The surface this nanobody is modelled to cover is formed mainly by helices, with a few adjoining loop residues, on an iron-containing alcohol dehydrogenase from Desulfosarcina cetonica. All structures and outcomes here are computed, with each predicted complex judged at its interface, and nothing is measured.

Target: MAFSNASLGLDHALAHSLGGKLDVAHGLIHPVLLPSVMRFNLPSCVEKMANIGEIIIGRRLSGAEATAREGIARLEAFFADFNISTRLRDIVSDCDVLPKICEMALHDTCLVTNPREADVDAMLDICKACW

Starting nanobody: QVQLQESGGGLEQPGGSLRLSCATSGVGFSPNDMGWYRQAPGKQRELVATFFSDGRTNYADFVEGRFTISRDNAKNTVYLQMNGLRPEDTAVYYCHAAFELALFGMRFDYWGQGTQVTVSS

This is the structural model for those sequences.
Amino acid sequence: MAFSNASLGLDHALAHSLGGKLDVAHGLIHPVLLPSVMRFNLPSCVEKMANIGEIIIGRRLSGAEATAREGIARLEAFFADFNISTRLRDIVSDCDVLPKICEMALHDTCLVTNPREADVDAMLDICKACW
Amino acid sequence: QVQLQESGGGLEQPGGSLRLSCATSGVGFSPNDMGWYRQAPGKQRELVATFFSDGRTNYADFVEGRFTISRDNAKNTVYLQMNGLRPEDTAVYYCHAAFELALFGMRFDYWGQGTQVTVSS
């Protein structure tokens, strides 16, 4: 893999909980969550995110944060170009299940490897950001 | 928006030839794998041939050396040269392209609309 699962532990924890609760394939969930989780983690791993951004966009910008953020934006453009939905509302019909999903994700073993600590409120904010 | 555009289908006699082509457009990324599948009425879609990103090719057993897949990487276009056509080759032929975001372990598969190949006696 180009980067370890530890960089995206939160993405995996949320995706695992959504897939388990809603019986939805993980491949449909990751494009929705990934940009928002990357933005959430960015302050805790700027240089790693800049390396990832450079791979995505093919160059370094003037700063590590700028490179990382442009990489995330490029990834979103990739999903749009490929007609891949990036809205959580497209896979969750009832937003009232989200607190339970986030509570399940809090106990997912993948979460402990995420570079930034996330509680249920942070997870709900991430869900709101990609709703 | 990614699009796969097939062409080259039509009506042919047994023993005849057709050349299918499929171009990928609407994206700034090249496909990793490209290939052809077919579906006859009442049957499941089945693999015909694949051109892998490393240049290897794979053919279904029923091809029996009659079809050749090739790829023009500069044009992101895959071809299927179909020789020795038989009535059982009658089907809708679908172009397939796979795009990978290896950095994230993601793979996306896209299909064309299909082109009809009909082989009548």

Numbering runs sequentially along each chain, not by an antibody scheme. Every mutation is in the binder, and each candidate is built on and compared with the current lead. That is initially the starting design, which has no reliable predicted placement on the target.

## Candidate 1: F99->V

F99, in CDR3, has no dependable contacts before it is shortened to valine. The candidate ranks about level with the lead, which stays. V99 does lie against target F78 and F82, but these contacts bring no evident advantage.

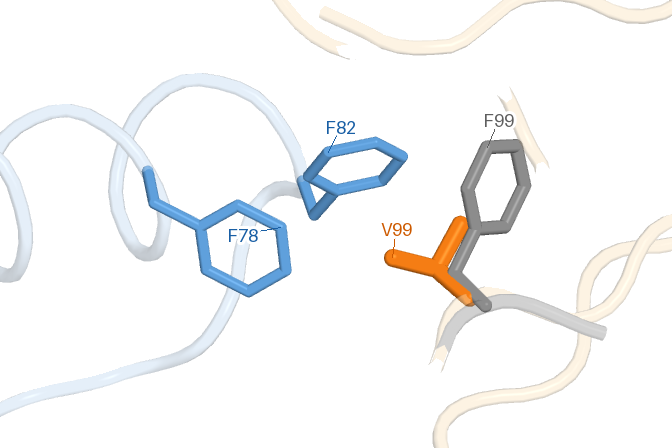
F99->V beside target F78 and F82, with the old side chain gray, the new one orange and target residues blue. These views use one predicted model apiece and draw its polar contacts as dashes; only those that persist from model to model count as bonds in the text.

## Candidate 2: F29->L/L101->F/L103->I

These mutations exchange nonpolar side chains in CDR1 (29) and CDR3 (101, 103), none with an established partner. The calculation shows no real preference, and the lead is kept. The placement remains uncertain.

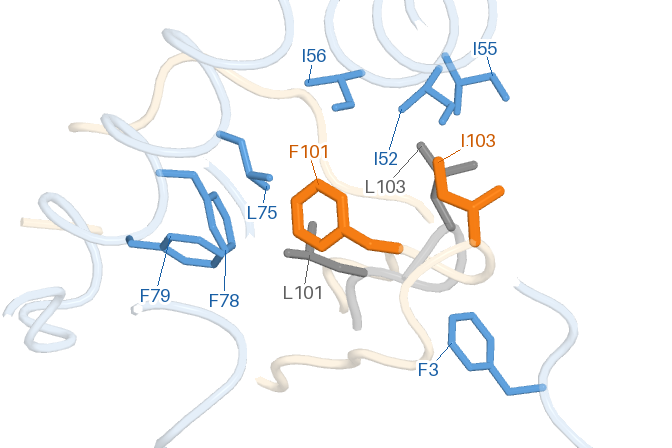
L103->I and L101->F with target F3, I52, I55, I56, L75, F78 and F79.

## Candidate 3: G26->V/L101->M/F108->L

CDR1 gains a branched side chain at 26, while CDR3 takes a flexible methionine and loses a ring. The old residues have no known contacts. The combination is disfavored by the calculation and dropped. With no trustworthy pose, the cause cannot be located.

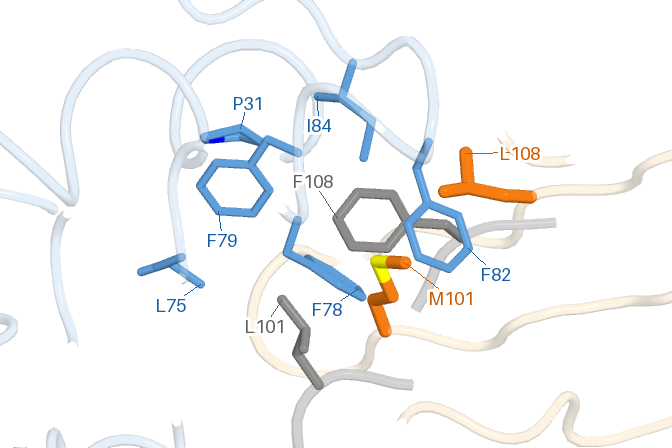
F108->L and L101->M with target P31, L75, F78, F79, F82 and I84.

## Candidate 4: R56->A/L101->N/M106->R

Here CDR2 loses a charge at 56, and two nonpolar CDR3 residues become polar or charged, again without prior contacts to consult. This candidate ranks lower and is set aside. It too lacks a reliable placement, and the three effects cannot be separated.

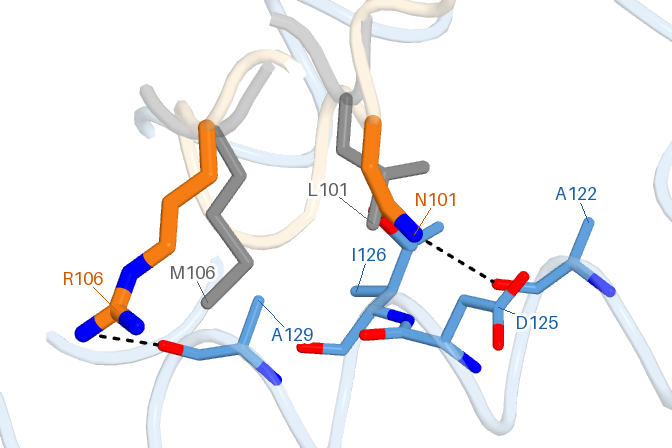
L101->N and M106->R with target A122, D125, I126 and A129, the old binder laid onto the new pose.

## Candidate 5: L101->N

L101, with no assigned partner, now changes alone to an amide of similar size. The result is inferior by the score, so leucine stays. No dependable contacts emerge, though the loss suggests that this position prefers nonpolar character.

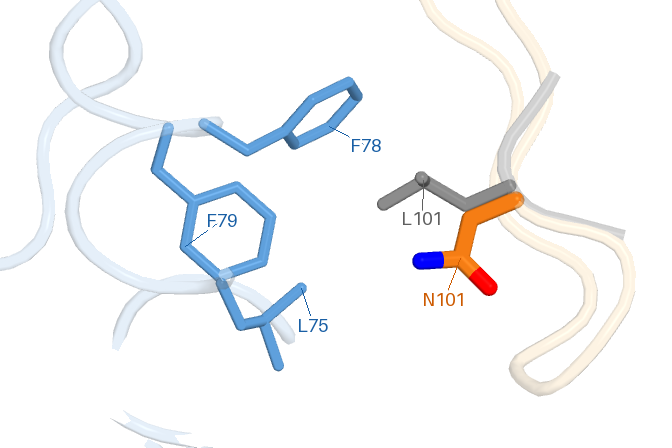
L101->N with target L75, F78 and F79.

## Candidate 6: E100->T

Threonine removes a negative charge from CDR3, at a residue with no established contact. The ranking is essentially unchanged, as is the lead. The pose stays unresolved, so removing this charge is not enough to settle it.

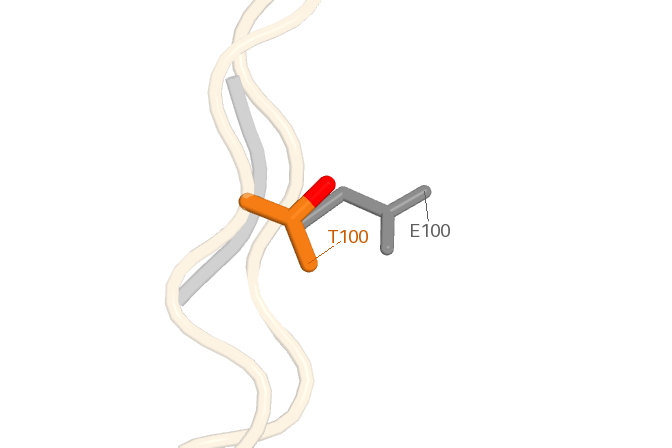
E100->T, with no target residue close enough to be drawn.

## Candidate 7: V27->Y

In CDR1, V27 has no defined partner and becomes a larger, aromatic tyrosine. The mutation is expected neither to help nor to hurt, and is not kept. The binder still has no convincing placement.

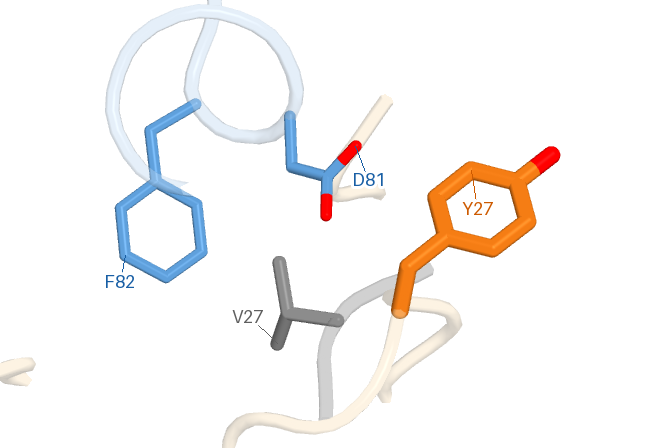
V27->Y beside target D81 and F82.

## Candidate 8: M106->K

Lysine puts a positive charge on CDR3 in place of M106, whose contacts are unknown. The calculation disfavors it, and methionine remains. Charge may be unwelcome here, but there is no reliable pose to confirm that.

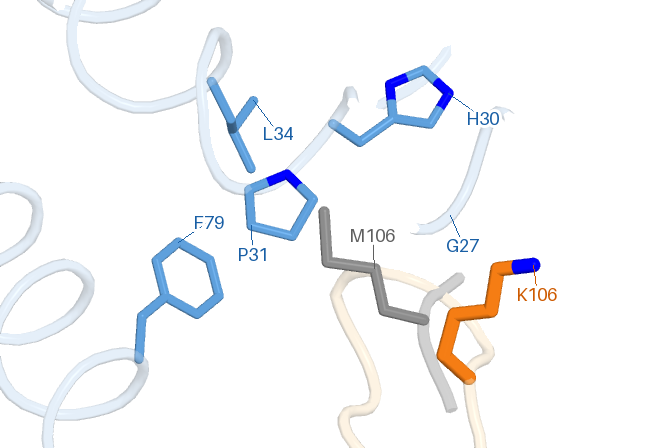
M106->K with target G27, H30, P31, L34 and F79.

## Candidate 9: L103->P

L103, also without assigned contacts, becomes proline within CDR3. The candidate ranks far higher and becomes the current lead. The binder now has a credible pose, with P103 against target I52 and I55. Proline restricts the backbone while offering a nonpolar ring, so it may hold the loop in a shape that fits. Isoleucine here, in candidate 2's combination, gave no such gain.

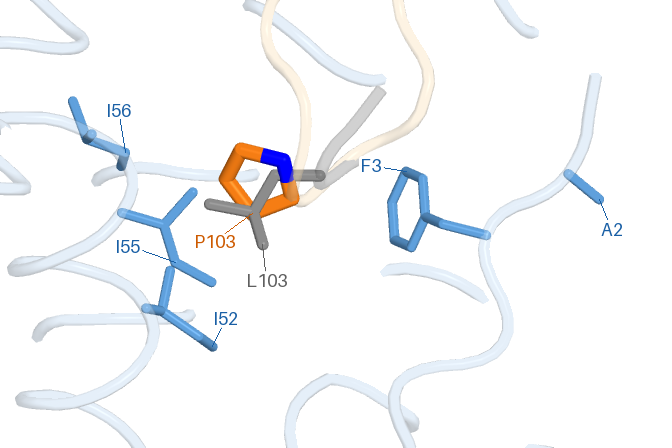
L103->P with target A2, F3, I52, I55 and I56.

## Candidate 10: F104->V

The neighboring CDR3 residue, F104, sits among target F3, L8, L34, M38, I52, I56 and L75. Replacing it with valine is expected to hurt greatly, and the lead stands. The reliable pose disappears. Valine is probably too short to fill this hydrophobic pocket, which suggests that the ring serves as an anchor.

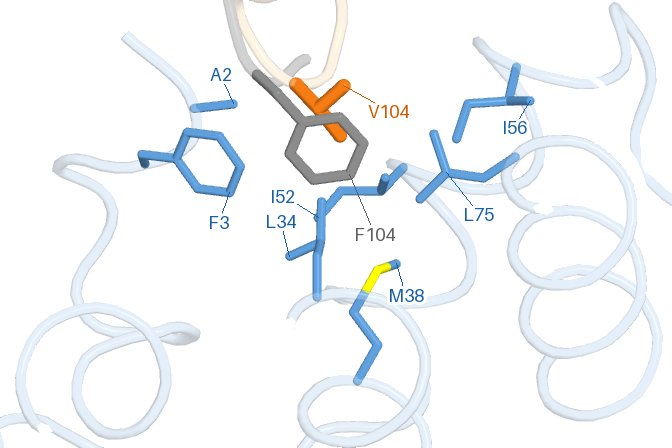
F104->V with target A2, F3, L34, M38, I52, I56 and L75.

## Candidate 11: F99->W

In the current lead, F99 rests on target F78 and F82. Tryptophan is favored by the calculation and is carried forward. W99 keeps the same partners, and its broader ring probably covers them more fully. The gain comes despite binder Q1 losing contact with target N83, and binder F29 with target F82.

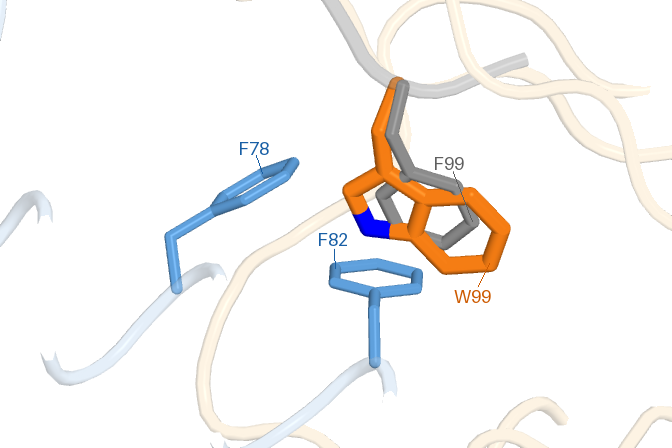
F99->W beside target F78 and F82.

## Candidate 12: G26->W

G26 in CDR1 only grazes target D81. With tryptophan there the design ranks lower, so glycine stays. W26 finds no stable partner. Binder V2 and Y110 gain hydrogen bonds to the backbone of target D81 and F82, respectively. However, binder G28 loses its hydrogen bond to D81, and binder F29 leaves target A77 and D81. The bulky ring seems to displace the loop without contributing packing of its own.

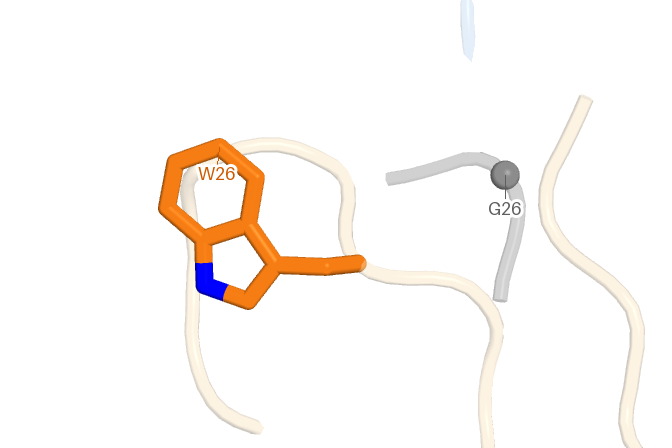
G26->W, the old binder laid onto the new pose, with no target residue close enough to be drawn.

## Candidate 13: W99->V

Valine now replaces the tryptophan lying on target F78 and F82. This candidate is far inferior by the score and is discarded. V99 touches the same rings, but presumably covers less of them. Binder V27 and F29 also lose packing around target D81, a loss that new hydrogen bonds from binder Q1 and V2 apparently cannot offset. Valine made no difference in candidate 1, perhaps because that lead had no settled interface to lose.

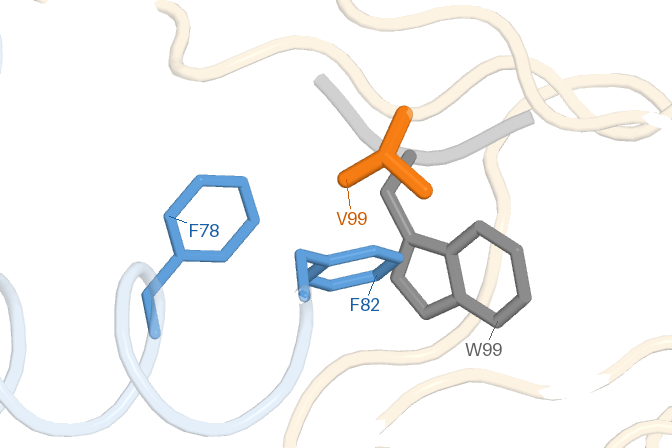
W99->V beside target F78 and F82.

## Candidate 14: G28->V/F29->L/F108->Y

In CDR1, the G28 backbone hydrogen-bonds to target D81, and F29 contacts target R74, A77, F78 and D81. In CDR3, F108 lies on target F78 and I84. Together the mutations are expected to help, and all three enter the lead.

V28 keeps the hydrogen bond and adds packing on target A77 and F78. L29 meets target I56, R74 and F78, while Y108 extends its position's contacts to target F79 and F82. Binder V27 also reaches target F78, binder M106 reaches target P31, and binder V2 gains a backbone hydrogen bond with target D81. Fuller enclosure of F78 is a plausible reason, though no single mutation can be credited.

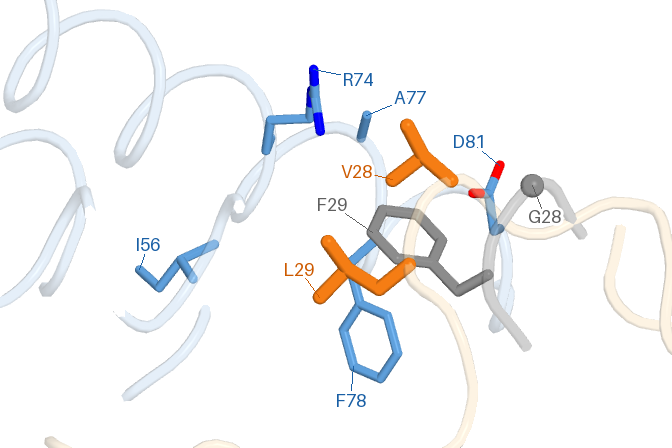
F29->L and G28->V with target I56, R74, A77, F78 and D81.

## Candidate 15: L101->P

L101 in CDR3 contacts target L75, F78 and F79. Proline here is disfavored by the calculation, leaving the lead unchanged. P101 no longer reaches F79. Binder F104 loses target I56 and L75, and binder M106 loses target H30, although binder A102 and M106 pick up target I56 and L34, respectively. A backbone constraint at this position probably shifts the anchor within its pocket.

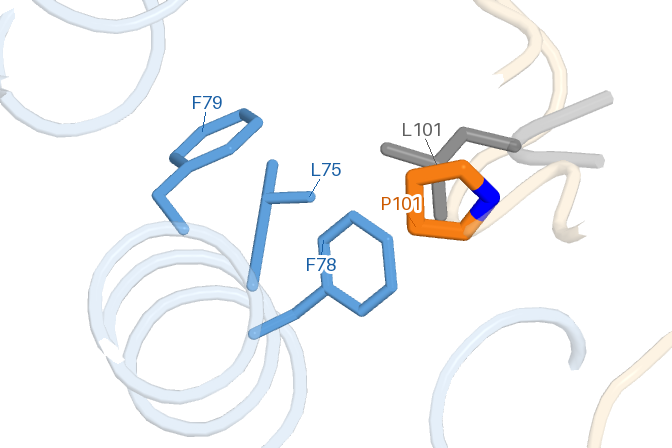
L101->P with target L75, F78 and F79.

## Candidate 16: V28->L/F104->T/Y108->L

V28 holds target A77, F78 and D81, F104 fills the hydrophobic pocket, and Y108 lies on target F78, F79, F82 and I84. The triple mutant ranks far lower and is rejected. No dependable pose survives. Losing the F104 ring could suffice, given candidate 10, but the other mutations may contribute.

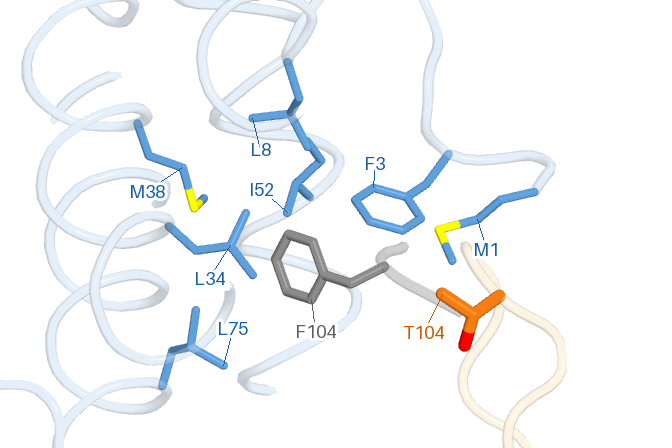
F104->T with target M1, F3, L8, L34, M38, I52 and L75, the variant laid onto the earlier design's pose.

## What the predictions favor

The best design is candidate 14, carrying G28->V/F29->L/F99->W/L103->P/F108->Y. It ranks far above the start and has a confidently predicted interface.

Final nanobody: QVQLQESGGGLEQPGGSLRLSCATSGVVLSPNDMGWYRQAPGKQRELVATFFSDGRTNYADFVEGRFTISRDNAKNTVYLQMNGLRPEDTAVYYCHAAWELAPFGMRYDYWGQGTQVTVSS

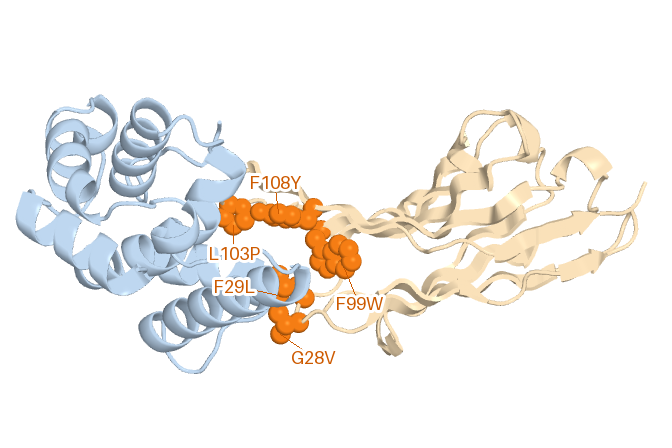
The final complex, with the target pale blue, the binder pale orange and side chains that differ from the start as orange spheres.

The predictions favor mostly nonpolar packing, led by CDR3. The target pocket lined by F3, L8, L34, M38, I52, I56 and L75 suits a large hydrophobic ring at binder 104, with proline at 103 resting on target I52 and I55. Target F78 and F82 suit a broad aromatic at binder 99. Binder L101, M106 and Y108 extend the cover over target F79.

In CDR1, the best design uses aliphatic residues at 27 to 29 around target F78, although the changes at 28, 29 and 108 are supported only as a set. Its hydrogen bonds to target D81 come from the backbone of binder V2 and V28.

The calculations argue against shrinking binder 104 or W99, placing tryptophan at 26, or putting proline at 101. Asparagine at 101 and lysine at 106 also fare poorly, on weaker evidence from designs without a settled pose.